The target was an ABM domain-containing protein, with this sequence: MTETDSSTVVHLVARLVPRPGKADELAEAITDLLPQVRAEPGCIAYIAHESRDDPGVIVMIEAWANQAALDAHAAAPAFTGLAARFDSLLTEPPTLERLTRLD

The starting binder was a nanobody, numbered sequentially along its chain: EVQLLESGGGEVQPGGSLRLSCAASGFWFSMNVMSWYRQAPGKQREWVSTIGMFGTEYYAESVKGRFTISRDNAKNTLYLQMSSLRAEDTAVYYCAKLKTFDLSNVDRPSSYDYWGQGTLVTVKP

Folding the sequences together gives this model.
């Protein structure tokens, strides 16, 4: 396995669009896992927001110490448990946008 | 039904280039870790490269600097750009979908739940 530069903080935004009637369930599923994710190695920020412009839509603002930490999060029980429910909770795949800080 | 369909294989001279494609359907492509494997005659399947859900690229040491994995989530397509091809790169190349999101065992074929039919790459002697 060839390493990438894992010393750079990784920032991303994830957008989750609930199926009709699933908005409250999605929000609860996400808020229930926040303490667990925030305790994961390398989690700098993991903040759930409800969109004010698209009611029910959840927007995650995340920062991870390095790419390895984010990759480990994707395999961790909190995320894999949530992802197993995506077919029933979401109308479309989560949208992910990776970010570079300007400051 | 999950389907993975490789294309782009063929014959090439040493030092040449090829681009392999893998068209995916039946699952949320953007939410899955994808890999290329290859199998030369008489050998076991060998991991070539992996691209994570968040875009991280991993390469076997034997192909590092010569091959580039990429994905186009809008087209549900995985790519492998191969350059500086050598005789030892001759193999059937397979597209594979990882069972989980765990990247620690991408080099084990048992970690994958779906495989394409493969596309043959021949580098002439």
């Amino acid at each position: 396995m060839t390493e990438t530069d894992s010393s750079t903080v990784v920032h991303l935004v994830a957008r989750l669009v609930p199926r009709p009637g699933k908005a409250d369930e999605l929000a609860e599923a996400i808020t229930d896992l926040l303490p667990q994710v925030r305790a994961e190695p390398g989690c700098i920020a993991y903040i759930a927001h409800e969109s004010r412009d698209d009611p029910g839509v959840i927007v995650m603002i995340e920062a991870w110490a390095n790419q390895a930490a984010l990759d480990a999060h994707a395999a961790a029980p909190a995320f894999t448990g949530l992802a197993a429910r995506f077919d029933s909770l979401l109308t479309e795949p989560p949208t992910l946008e990776r970010l570079t800080r300007l400051d | 039904e999950v389907q993975l369909l490789e294309s782009g294989g063929g014959e090439v001279q040493p030092g040449g280039s090829l681009r392999l494609s893998c068209a995916a359907s039946g699952f949320w492509f953007s939410m899955n870790v994808m890999s290329w494997y290859r199998q030369a005659p008489g050998k076991q399947r060998e991991w070539v490269s992996t691209i994570g859900m968040f875009g991280t690229e991993y390469y076997a040491e034997s192909v590092k600097g010569r091959f580039t994995i990429s994905r186009d989530n809008a087209k549900n397509t995985l790519y492998l750009q191969m350059s500086s091809l050598r005789a030892e790169d001759t193999a059937v190349y397979y597209c594979a979908k990882l069972k989980t999101f765990d990247l620690s065992n991408v080099d084990r074929p048992s970690s994958y739940d779906y495989w394409g039919q493969g596309t043959l790459v021949t580098v002439k002697p």

All structures and effects on binding described here were computed predictions, not measurements.

The first mutant, Trp28Phe/Phe101Lys, was predicted to disfavor complex formation strongly. In the starting design, Trp28 of CDR1 lay against the target's Phe86, Glu92 and Pro93, while Phe101 of CDR3 rested on its helical residues Phe79, Thr80 and Ala83. The mutant could not be placed reliably. A smaller ring at one site or a charge on a largely nonpolar surface at the other could have been responsible.

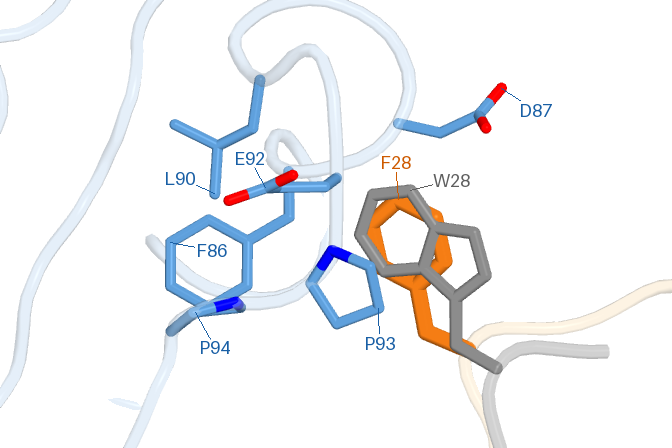
Trp28Phe near target Phe86, Glu92 and Pro93, with the old side chain gray, the new one orange and target residues blue. These views use one predicted model apiece and draw its polar contacts as dashes; the text counts only contacts that most of the models share.

When the binder took on Phe54Tyr, its predicted engagement with the target was impaired. Phe54, in CDR2, sat among the target's Leu12 and Leu96, from strands, and Leu70 and Ala74, from a helix. Tyrosine kept those contacts and the backbone hydrogen bond to target Arg98, so the cost may have come from bringing a hydroxyl into hydrophobic surroundings.

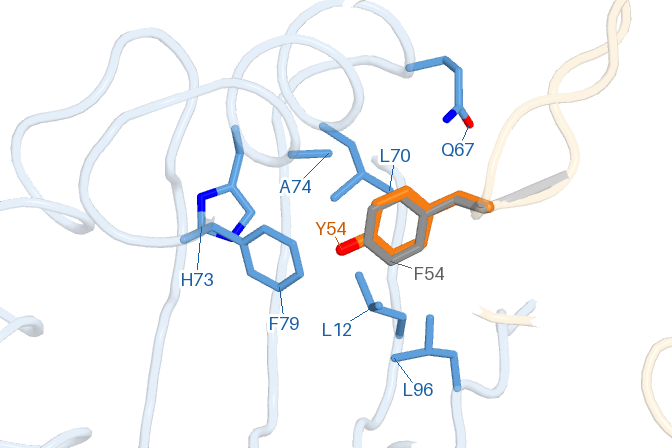
Phe54Tyr among target Leu12, Leu70, Ala74 and Leu96.

The Trp28Tyr/Met53Phe mutant was classed as sharply lowering predicted affinity. Met53 of CDR2 had touched target Phe79, and Trp28 had covered the target patch around Phe86 and Pro93, but no dependable pose emerged with the replacements. Keeping position 28 aromatic was not enough in this pair, although the stiffer side chain at 53 may have contributed.

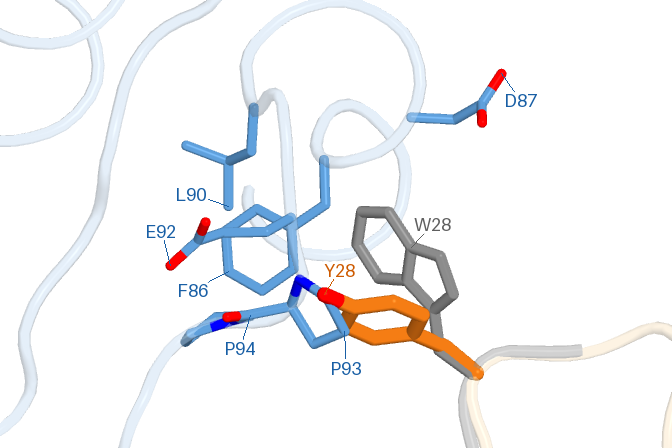
Trp28Tyr laid onto the earlier design's pose, beside target Phe86, Glu92 and Pro93.

Gly55Arg/Glu57Ile, both in CDR2, amounted to a predicted improvement and became the working design. Gly55 had only grazed target Arg98, whereas Arg55 packed against it despite their like charges. Position 57 made no lasting contact before or after. Elsewhere, the binder lost the hydrogen bonds from Phe54 to target Arg98 and from Tyr58 to target Asp71, along with Thr56's packing against target Gln67. Arginines can stack, which may have helped, but the contacts did not clearly explain the gain, and neither edit could be credited alone.

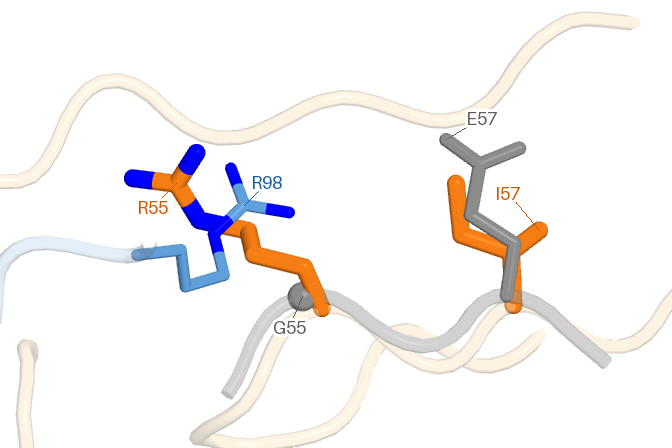
Gly55Arg/Glu57Ile with target Arg98.

After Trp28Glu/Met53Ile, computed affinity fell far below that of the working design. Trp28 had been spread over target Phe86, Glu92, Pro93 and Pro94, with Met53 against target Phe79, and the mutant had no credible placement. Glutamate would replace a broad ring with a negative charge near target Glu92, a plausible penalty that could not be separated from the effect of branching at 53.

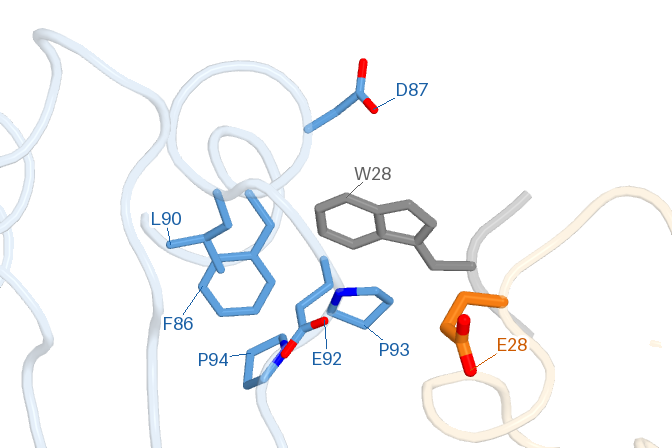
Trp28Glu beside target Phe86, Glu92, Pro93 and Pro94.

Tyr58Leu improved predicted affinity and was carried forward with Arg55 and Ile57. This CDR2 tyrosine had already lost its hydrogen bond to target Asp71, and neither it nor the leucine touched the target consistently. The contacts therefore offered no explanation, though an indirect effect on how the loop sat was possible.

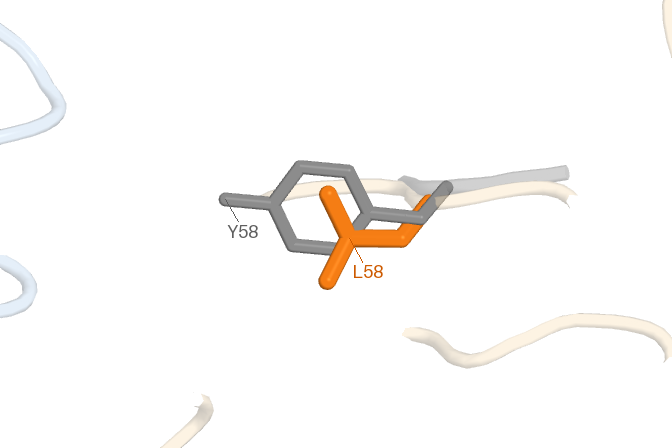
Tyr58Leu, with no target residue close enough to be drawn.

Phe54Val/Phe101Tyr was expected to work heavily against complex formation. In the working design, Phe54 occupied the target's leucine-rich patch, its backbone now bonded to target Gln67, and Phe101 lay across target Ala74, Phe79, Thr80 and Ala83. The mutant's position was uncertain. Valine probably lacked the reach of the ring at 54, while the effect of the hydroxyl at 101 remained unresolved.

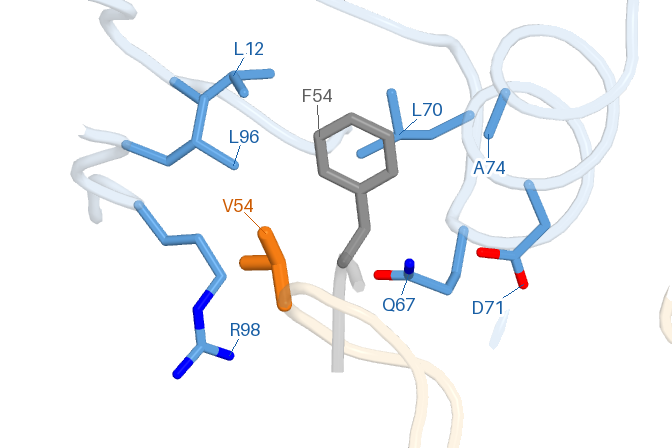
Phe54Val laid onto the earlier design's pose, among target Leu12, Leu70, Ala74 and Leu96.

With Phe54Tyr introduced alone, this time into the updated working design, modelled engagement was severely impaired. Phenylalanine had contacted target Leu12, Leu70, Ala74 and Leu96. Tyrosine had preserved those contacts in the starting background, but here it yielded no trustworthy pose. The edited CDR2 may have left less freedom to accommodate the hydroxyl.

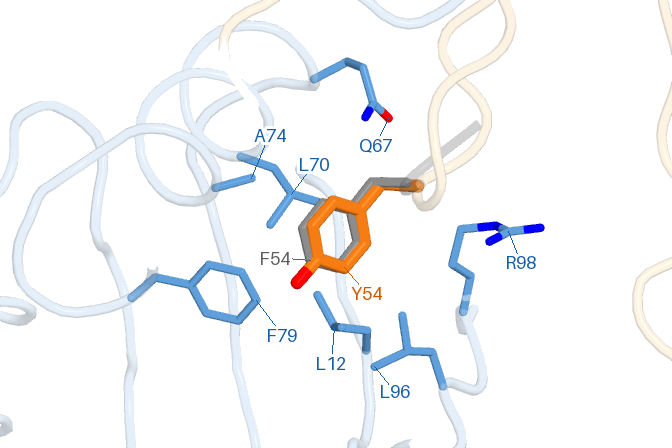
Phe54Tyr with target Leu12, Gln67, Leu70, Ala74 and Leu96.

The Thr56His/Phe101Leu mutant came out as strongly affinity-lowering in the prediction. Thr56, in CDR2, had hydrogen-bonded to target Gln67 and Asp71; histidine packed against both but kept only the bond to Asp71. Leu101 still touched target Ala74 and Phe79 but no longer reached Thr80 or Ala83. Either the missing hydrogen bond or the reduced coverage of the helix could have mattered, and perhaps both did.

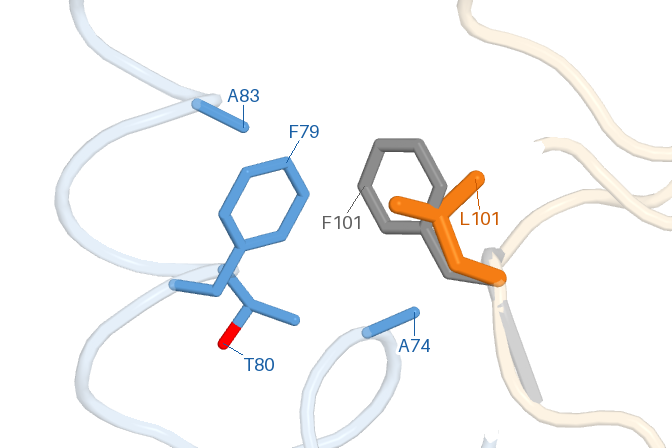
Phe101Leu beside target Ala74, Phe79, Thr80 and Ala83.

For Arg55Gly/Thr100Pro, the computed verdict was a large setback. Arg55 had leaned on target Arg98, whereas Thr100 in CDR3 had no persistent target contact, and the mutant gave no convincing complex. Returning to glycine removed the side chain that did the packing, but proline could also have distorted the backbone next to the binder's Phe101. The result thus did not establish a need for arginine.

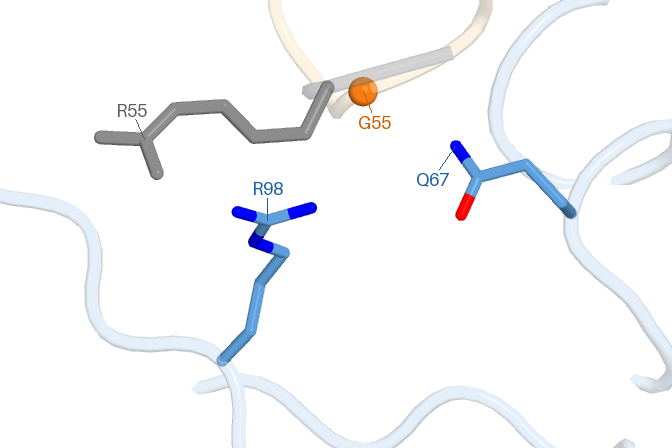
Arg55Gly with target Gln67 and Arg98.

Relative to the working design, predicted affinity after Trp28Tyr/Met53Ser decreased steeply. Trp28's contacts around target Phe86 and Pro93, and Met53's with target Phe79, gave way to an arrangement too uncertain to interpret. Both replacements were smaller and more polar, so a loss of nonpolar packing at either site was a reasonable reading.

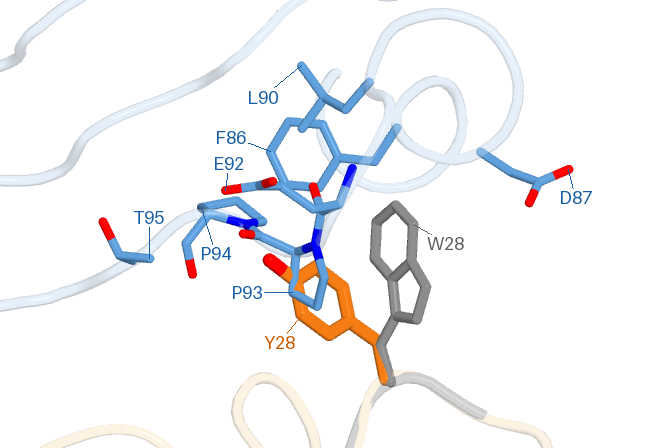
Trp28Tyr overlaid on the earlier design's pose, near target Phe86, Glu92, Pro93 and Pro94.

Trp28Val greatly weakened modelled affinity. No reliable pose remained, and because this edit came alone, it showed that replacing the tryptophan could be enough to cause such a loss. Valine is hydrophobic but short, and presumably could not span the target's helical Phe86 and its loop from Glu92 to Pro94 as the indole had.

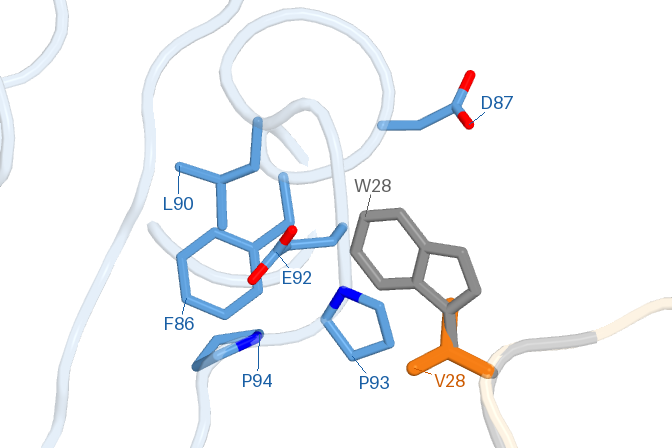
Trp28Val laid onto the earlier design's pose, beside target Phe86, Glu92, Pro93 and Pro94.

Phe54Leu was predicted to make complex formation much less favorable. Phenylalanine had nestled among target Leu12, Leu70, Ala74 and Leu96, whereas the leucine mutant could not be positioned with confidence. Taken with the tyrosine results, this suggested that the site required the size and flat shape of a phenyl ring as well as its nonpolar character.

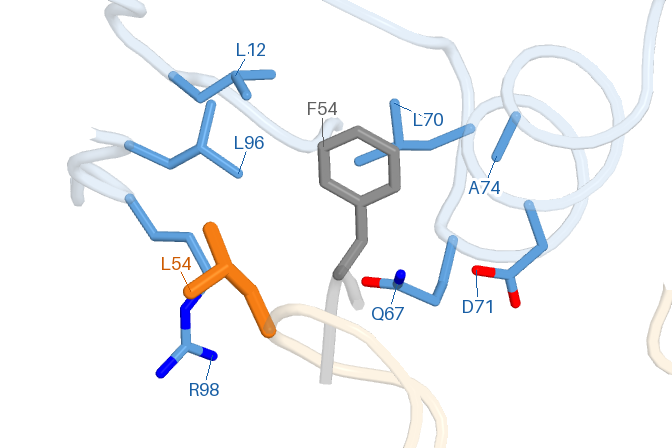
Phe54Leu overlaid on the earlier design's pose, among target Leu12, Leu70, Ala74 and Leu96.

Once the binder carried Phe54Tyr/Phe101His, its expected engagement was far poorer. Both phenylalanines had rested on mostly nonpolar surfaces adjoining target Ala74, and the more polar rings produced no well-defined complex. Phe54Tyr alone had already been very costly in this background, so little could be learned about histidine at 101.

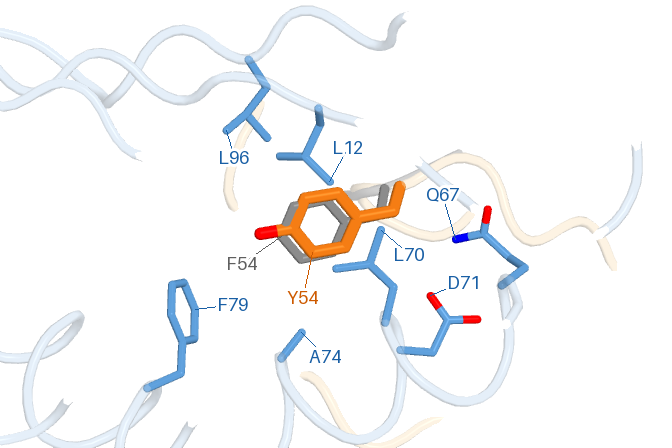
Phe54Tyr near target Leu12, Leu70, Ala74, Phe79 and Leu96.

The Met53Tyr mutant was predicted to be affinity-enhancing and became the working design. Methionine had touched only target Phe79; tyrosine kept that contact and also reached target Leu96. Elsewhere, Trp28 gained packing against target Asp87, and Phe54 against target His73. The ring probably bridged helix and strand and helped seat the binder. Earlier replacements at 53, including phenylalanine, had all accompanied the loss of Trp28, which may have masked their own effects.

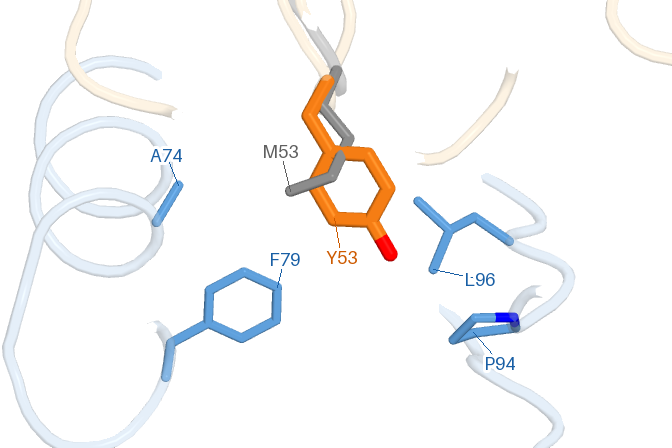
Met53Tyr with target Ala74, Phe79, Pro94 and Leu96.

Arg55Gln was, by prediction, a roughly neutral change, and the working design kept arginine. Glutamine packed against target Arg98 as arginine had, without the like charge. This suggested that the positive charge was neither essential nor a major burden, and that any benefit at 55 came from packing.

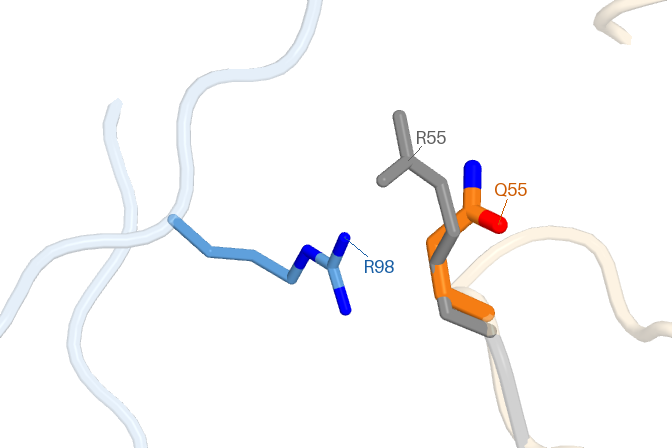
Arg55Gln beside target Arg98.

Following Trp28Pro, computed affinity dropped sharply against the working design. Trp28 had by then been contacting target Phe86, Asp87, Leu90, Glu92 and Pro93, and the proline mutant found no dependable placement. Proline offered much less surface and might also have altered the CDR1 backbone.

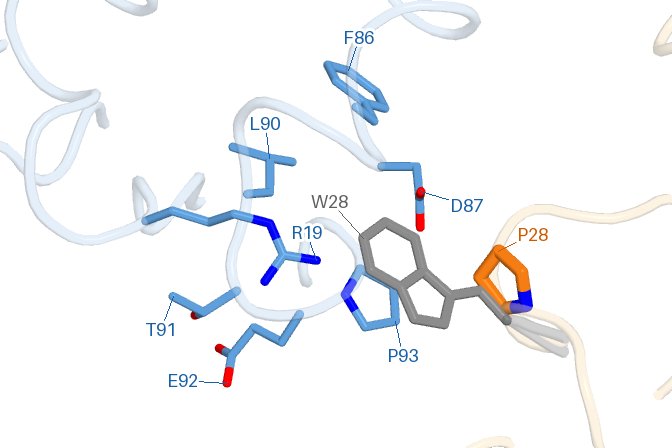
Trp28Pro laid onto the earlier design's pose, near target Phe86, Asp87, Leu90, Glu92 and Pro93.

The best design overall carried Met53Tyr/Gly55Arg/Glu57Ile/Tyr58Leu. It was predicted to bind far better than the start, although confidence in its modelled interface was only moderate.

Its sequence was: EVQLLESGGGEVQPGGSLRLSCAASGFWFSMNVMSWYRQAPGKQREWVSTIGYFRTILYAESVKGRFTISRDNAKNTLYLQMSSLRAEDTAVYYCAKLKTFDLSNVDRPSSYDYWGQGTLVTVKP

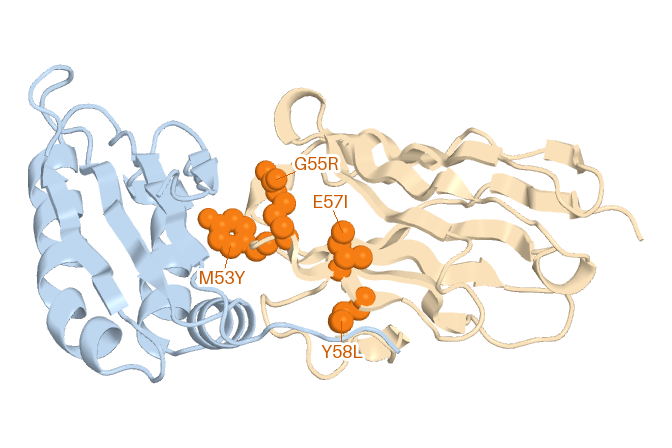
The whole final complex, with the target pale blue, the binder pale orange and the side chains that differ from the start as orange spheres.

Against this target, the predictions favored aromatic side chains matched to largely nonpolar patches. The clearest preferences were tryptophan at binder position 28, over target Phe86 and the following loop, and phenylalanine at 54, among the target's leucines. Tyrosine at 53 was preferred to methionine, apparently for linking target Phe79 and Leu96. Phenylalanine at 101, against target Ala74, Phe79 and Ala83, and threonine at 56, bonded to target Gln67 and Asp71, looked worth keeping, though neither was edited alone. The binder's Met31, against target Phe86 and Pro94, and its Asp102, against target Ala75, went untested.

There was more latitude elsewhere in CDR2. Arginine or glutamine served at 55 beside target Arg98, leucine was favored over tyrosine at 58 without steady contact, and isoleucine at 57 was supported only as part of a pair. The predictions argued against shrinking Trp28, against giving Phe54 a hydroxyl or an aliphatic replacement and, less certainly, against smaller or more polar residues at 101.